The target is a HEPN domain-containing protein from Archaea.

Target sequence: MVNTRAVTPSLHQNYLQKAQECFASAQDAFAKNHWNSCVINAVYSGISAEYALTVFHLSQRCIGERHNEVLQLIRQIKVLPGMDLNKKIQQLSSLLGLKNQAEYEEKLITSNEADLALKHAERFLDWAKELTR

Starting minibinder: MKKKGKLTSEEKIKEEIIEIMAKVFSIIEDIYYAISSPLYKIIMKLEKAGDENAEVFKKIENFVEDEFDAIEKAYIDFIRNN

Predicted structure:
């Protein structure tokens, strides 16, 4: 069972703004060689973009950060024929794995991991903007 | 009076084109993600090992990714205009 919160669809724009702000912070962190901070902000950008998608298309968002629950919600979106939204979300899942390392584990994020996270966050945000127009 | 038949014929052709384009995109999407996942795994393994070949695979992955993103954008634009 997925716990969701009803949100007026036009408020998806607020989640896009939050996603963009987090992405800009990730870019700033990357420029300063702050790899752990870069990944943390890139992941939150992705989460906010996921909320924008479900709010725009389904008038709701997941209450928590559980990626599996977001996937269950995303599967209900049937916007374009032949397109599998879950493939894009699953690619973002590698980013979520890095979040745990960046926040809690003793191993530091590398510059290459931060670069990858930044790339995936940017691609996902651009994609979310395209699918909420 | 065959105005209906002409309009129906054009609508049928448009629907067939959309159906074909959706199938083509679905195949390209499946191929992209089937290639992308192994490329990311190889890149991560090579970086962990300090292997300079990671940069070669990064260039290959970036190229494949850029081409897919362009195709995806074109497909989205096509569907929106039809």

All structures and binding outcomes here come from computation, not experiment.

The first design changed the binder's S to V at position 36 and K to R at position 73. S36 had no stable target contact, while K73 formed a salt bridge with target E130. Predicted engagement waned, so the starting binder remained the reference, the design to build on and compare against. V36 found no partner and R73 only grazed target D126, suggesting that the lost bridge mattered.

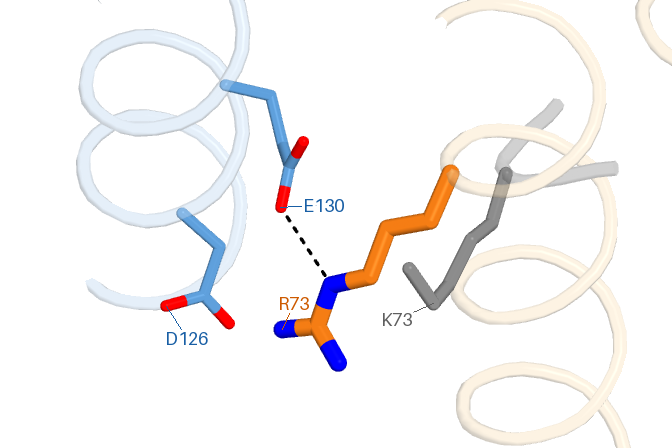
K to R at position 73 near target D126 and E130, with the old side chain gray, the new one orange and target residues blue. Throughout, dashed lines are the polar contacts of just the one model drawn; the text goes by what most predictions agree on, which may be fewer bonds.

Next came E to K at position 29 and D to S at position 30. E29 had rested against target M83, D84 and K87 and hydrogen-bonded to the D84 backbone; D30 paired with target K87. Against the reference, this design likely lost heavily on binding. No reliable complex emerged, perhaps because two acids near that lysine were gone.

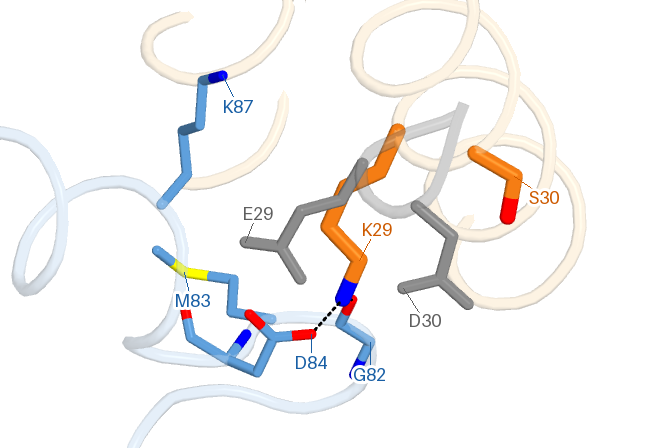
E to K at position 29 and D to S at position 30, with target M83, D84 and K87.

Substituting E to G at position 61 and K to R at position 73 altered the partners of target K119 and E130, respectively. The predicted verdict was much worse binding. Placement became uncertain; glycine cannot form a salt bridge and may also have loosened the second helix.

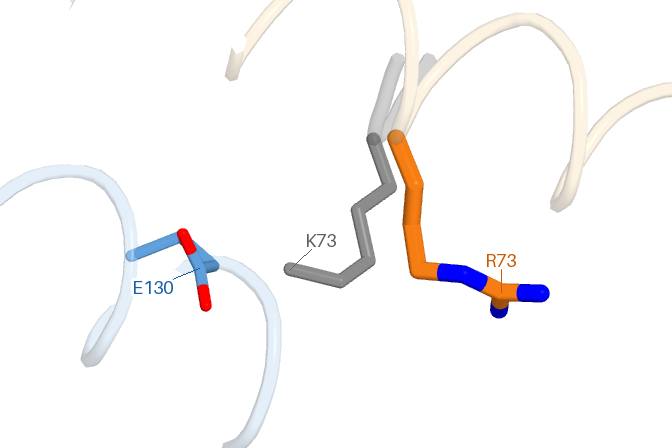
K to R at position 73, overlaid on the reference pose beside target E130.

Another design combined M to F at position 44 with R to S at position 80. M44 had brushed target E113, while R80 held target E130 by a salt bridge and a backbone hydrogen bond. The pair was predicted to make a far poorer binder. Without a dependable structure, the cause stayed unclear.

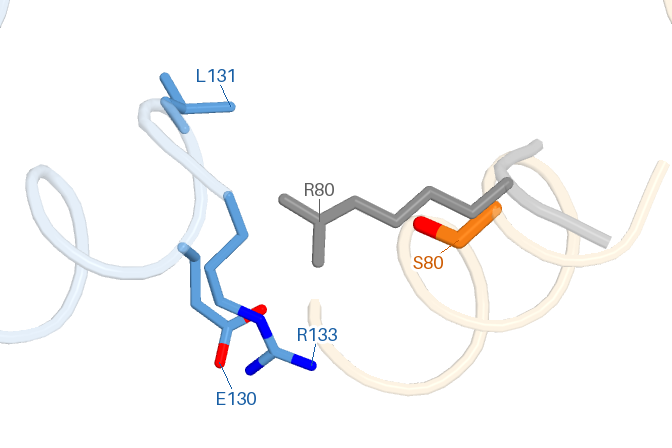
R to S at position 80, overlaid on the reference pose near target E130, L131 and R133.

Y to H at position 75 accompanied R to F at position 80, replacing hydrogen-bond donors to the backbone of target P81 and E130. Predicted binding moved sharply downward. The binder could not be placed reliably, leaving each substitution's share unknown.

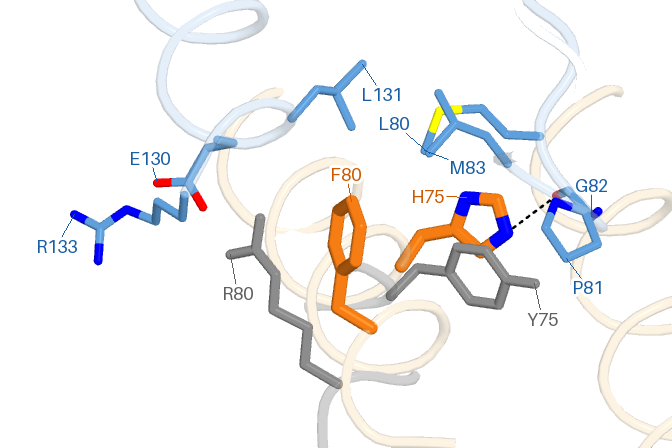
Y to H at position 75 and R to F at position 80, with target L80, P81 and E130.

S to A at position 26 and E to D at position 61 shortened residues that met target G82 and K119, respectively. Modelled engagement persisted essentially unchanged, and the reference was kept. A26 still lay against target G82, while D61 lost the salt bridge. New contacts, including binder E55 with target N112, may have compensated.

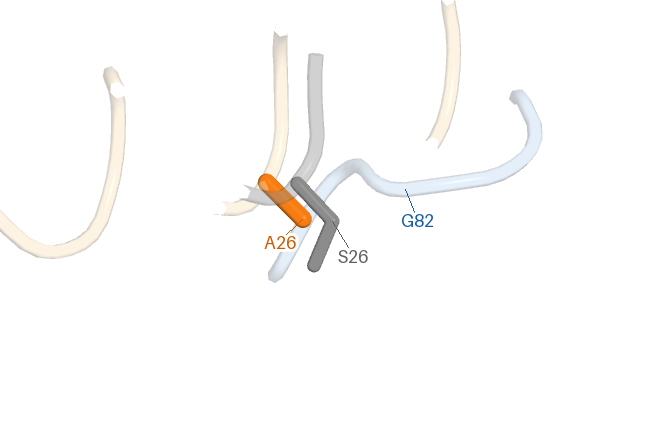
S to A at position 26 beside target G82.

E to Q at position 65 came with E to D at position 72. E65 had bridged to target K119 and R123, and E72 to target K88. This design likely lost to the reference by a wide margin. Its pose was unresolved, possibly reflecting the shorter reach of D72 combined with the lost charge.

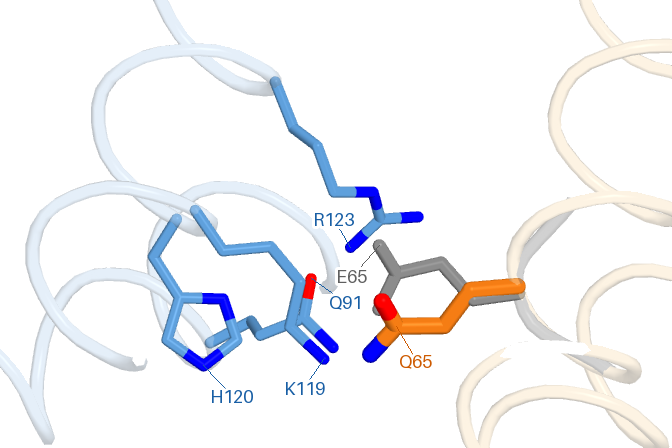
E to Q at position 65, overlaid on the reference pose near target K119 and R123.

Y to T at position 33 and R to E at position 80 replaced a ring lying against target K87 and Q91 and a partner of target E130. The computed verdict was greatly worsened binding. No trustworthy arrangement appeared; threonine covers less surface, and E80 might have repelled target E130.

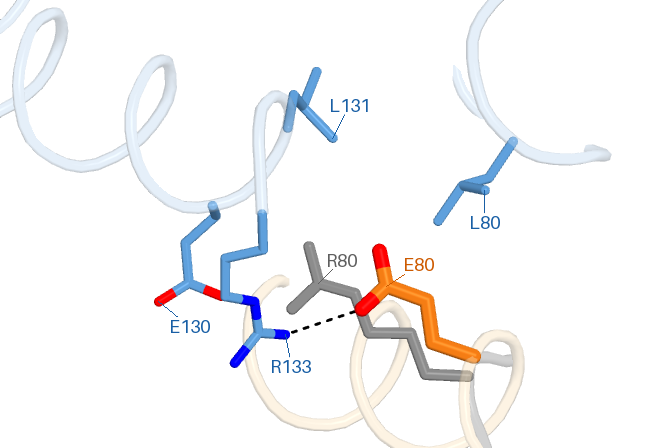
R to E at position 80 near target E130 and R133.

The next substitutions were E to L at position 29 and E to A at position 65, whose glutamates had contacted target M83, D84 and K87, and target K119 and R123, respectively. A much poorer binder was predicted. It had no convincing pose, plausibly in part because leucine cannot hydrogen-bond to the target backbone through its side chain.

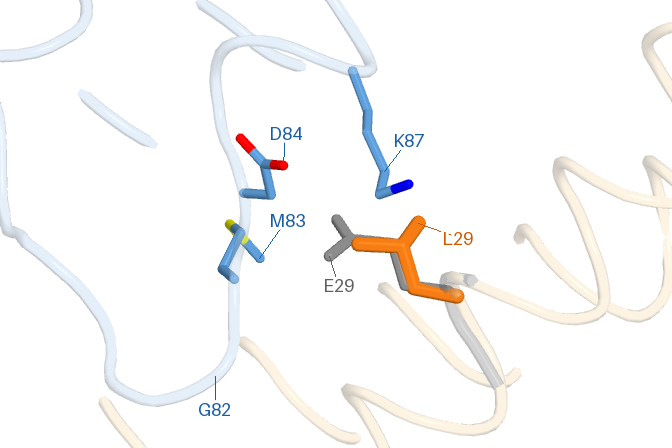
E to L at position 29, overlaid on the reference pose by target M83, D84 and K87.

E to S at position 65 was paired with I to Y at position 79. E65 had bridged to target K119 and R123, while I79 leaned on target L80 and P81. Predicted binding moved sharply upward, and this design became the reference. S65 hydrogen-bonded to target K119, Y79 kept both loop contacts, and binder E72 gained a hydrogen bond to target W127. The larger ring may have covered the loop better, though neither substitution was tested alone.

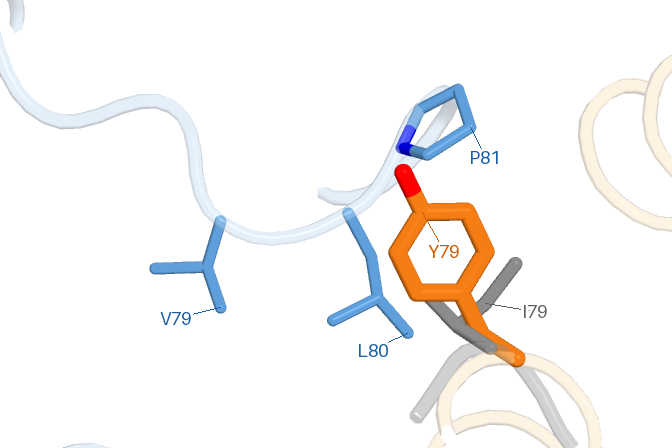
I to Y at position 79 with target V79, L80 and P81.

On that background came N to R at position 62 and E to Q at position 72. N62 had hydrogen-bonded to target K119, and E72 engaged target K88 and W127. Predicted engagement waned. Q72 kept the hydrogen bond but lost the salt bridge, and R62 sat near positive target K119 and R123, suggesting a poorer charge match.

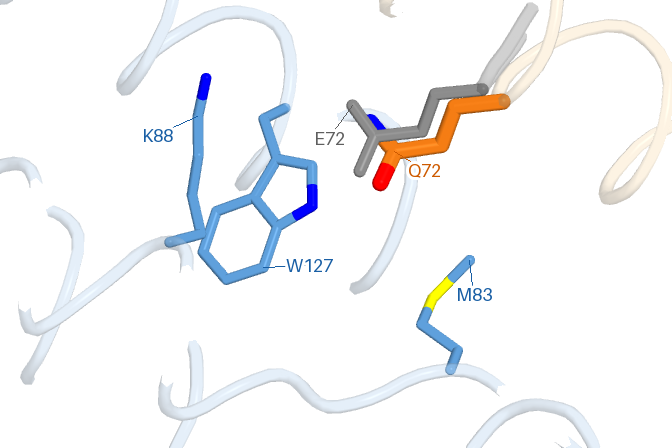
E to Q at position 72 with target M83, K88 and W127.

E to G at position 29 and E to G at position 47 removed side chains hydrogen-bonded to target D84 and N112, respectively. Against the reference, the design likely lost on binding. G29 made no lasting contact and G47 only skimmed target N112, so reduced contact was a plausible cause.

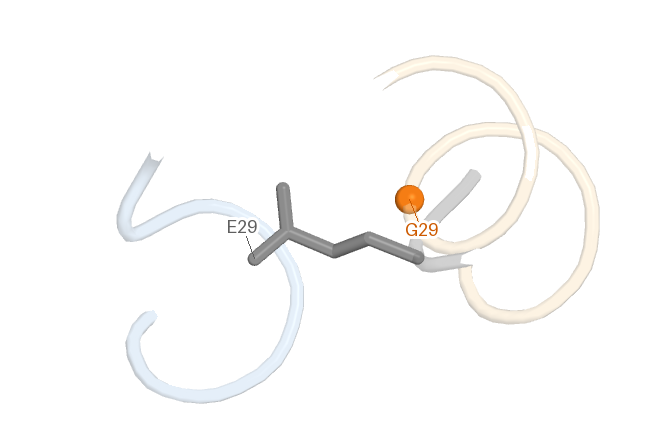
E to G at position 29, with the old binder overlaid on the new pose.

E to Y at position 72 joined I to R at position 76. E72 had engaged target K88 and W127; I76 nestled among target L80, M83, E130 and L131. The modelled verdict was far worse binding. Y72 met target L80, M83 and L131, while R76 bridged to target E130. These contacts apparently could not replace the original polar bonds and compact hydrophobic fit.

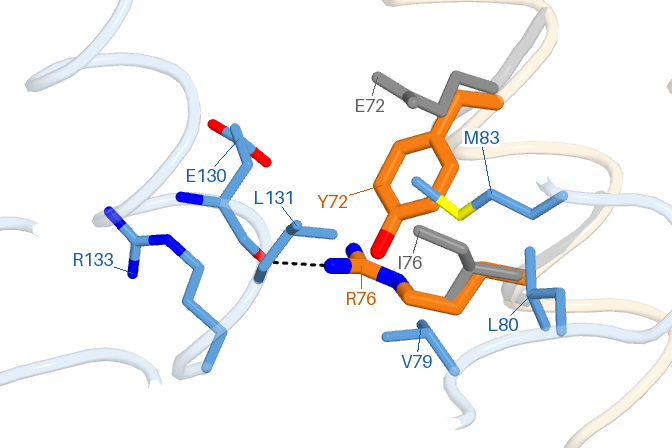
E to Y at position 72 and I to R at position 76 near target L80, M83 and E130, with the old binder overlaid on the new pose.

M to R at position 44 and D to Q at position 69 altered a packing contact with target E113 and a salt bridge with target R123. Binding was predicted to stay about level, and neither was kept. R44 bridged to target E113, while Q69 hydrogen-bonded to the target R123 backbone. One bridge gained may have offset one lost.

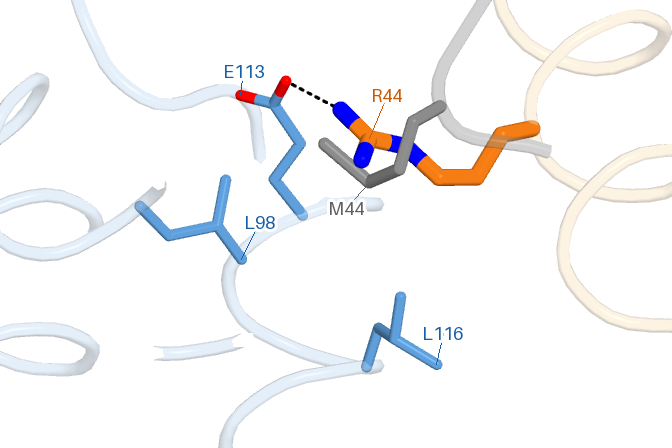
M to R at position 44 with target E113 and L116.

E to Y at position 29 and the reversion Y to I at position 79 changed residues touching the target loop around D84 and P81, respectively. Expected binding headed steeply downward. No secure pose was found, perhaps because both ends of the loop were disturbed together.

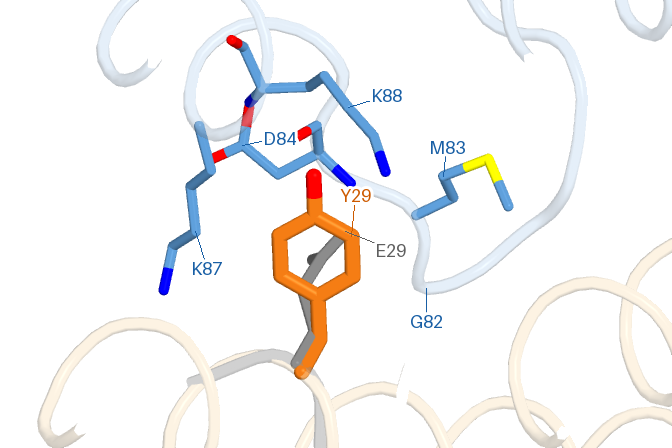
E to Y at position 29, overlaid on the reference pose near target M83, D84 and K87.

E to L at position 29 returned with N to W at position 62, replacing hydrogen-bond partners of target D84 and K119. Computed engagement waned severely. The complex was too uncertain to interpret, although both substitutions put hydrophobic bulk at polar contacts.

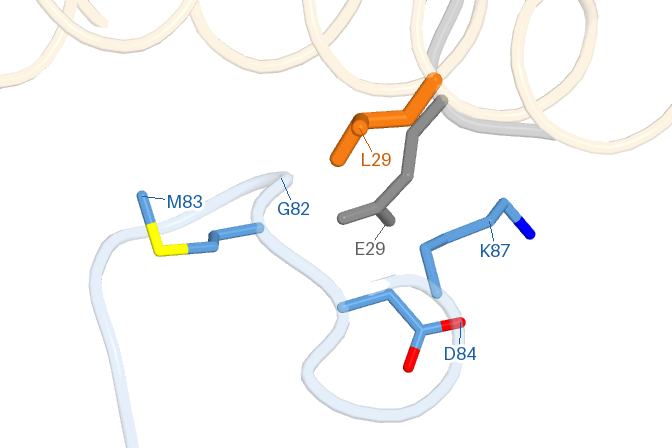
E to L at position 29 with target M83, D84 and K87.

A to M at position 54 came with R to F at position 80. A54 had lacked a regular partner; R80 bridged to target E130 but lay beside positive target R133. This design likely won on binding and became the reference. M54 reached target N112, F80 lay against target V79, L80 and R133, and binder D77 gained a salt bridge to target R133. Added packing and reduced repulsion may have helped. F80 had earlier fared badly alongside H75, so any benefit from it may depend on context.

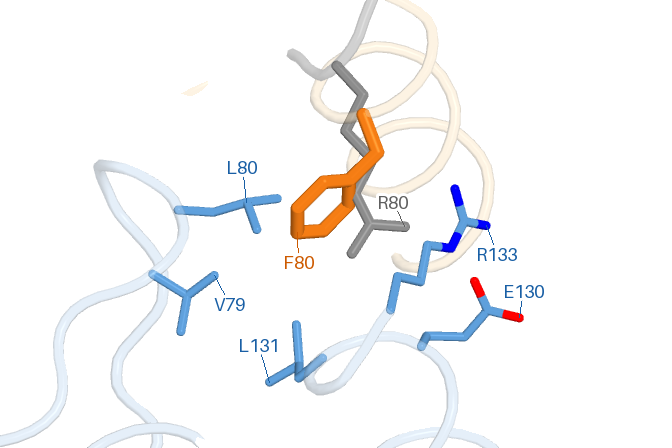
R to F at position 80 with target V79, L80 and R133.

Y to E at position 40 was combined with E to G at position 47. Y40 had touched target L116 and H120; E47 hydrogen-bonded to target T110 and N112 but sat near acidic target E113. The predicted verdict was improved binding, and both substitutions entered the reference. E40 still touched target L116 and hydrogen-bonded to target H120, while G47 made little contact. The new bond and relieved repulsion may have outweighed the losses, hinting that G29 was the liability in the earlier double-glycine design.

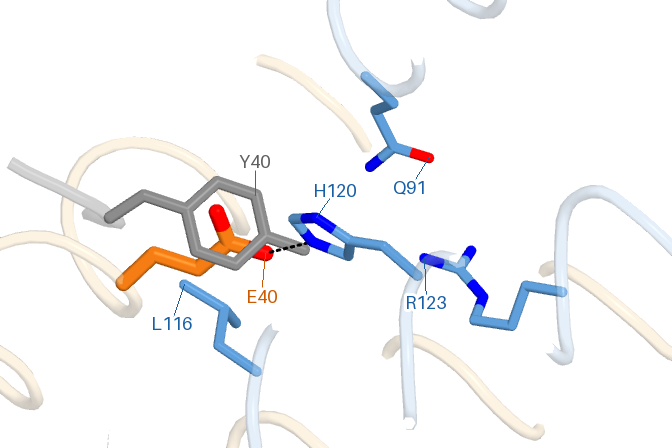
Y to E at position 40 with target L116 and H120.

E to K at position 29 and E to Q at position 61 replaced one acid touching target M83 and D84 and another paired with target K119. A far poorer binder than the reference was predicted. K29 formed a salt bridge with target D84 but lacked the backbone hydrogen bond, and Q61 had no stable partner. The new bridge apparently could not cover those losses.

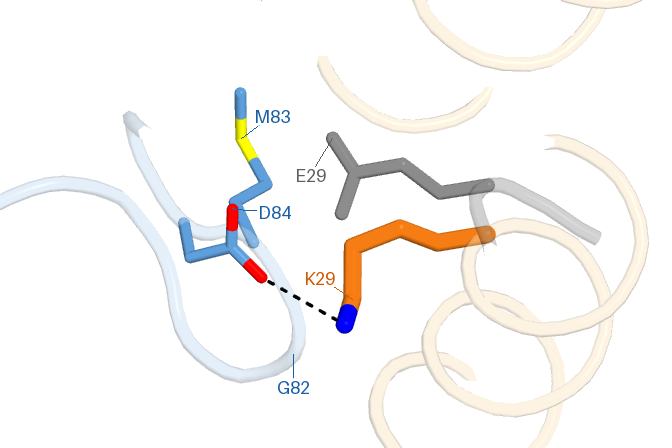
E to K at position 29 with target G82, M83 and D84.

The best design overall carried Y to E at position 40, E to G at position 47, A to M at position 54, E to S at position 65, I to Y at position 79 and R to F at position 80. It was predicted to bind far better than the start, with a confidently modelled interface.

Final sequence: MKKKGKLTSEEKIKEEIIEIMAKVFSIIEDIYYAISSPLEKIIMKLGKAGDENMEVFKKIENFVSDEFDAIEKAYIDFYFNN

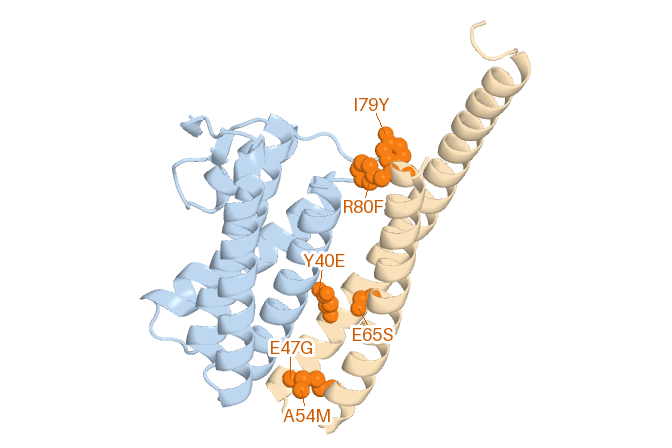
The final complex, with the target pale blue, the binder pale orange and side chains differing from the start as orange spheres.

For this target, the predictions favored hydrophobic cover over its loop from L80 to M83, supplied by binder F25, Y75, I76, Y79 and F80. Along the target's helices they favored mostly polar partners: binder E72 for K88, binder E61, N62 and S65 for K119, binder E40 for H120, and binder D69 for R123. Binder Y33 and M54 added packing against target K87 and N112, respectively.

They also favored keeping binder E29, hydrogen-bonded to the target D84 backbone, since every design that replaced it fared worse. They argued against neutralizing or shortening binder E72, putting arginine at hydrophobic position 76, or placing a large or positive residue at position 62. Because substitutions always came in pairs, these preferences for individual positions remain inferences.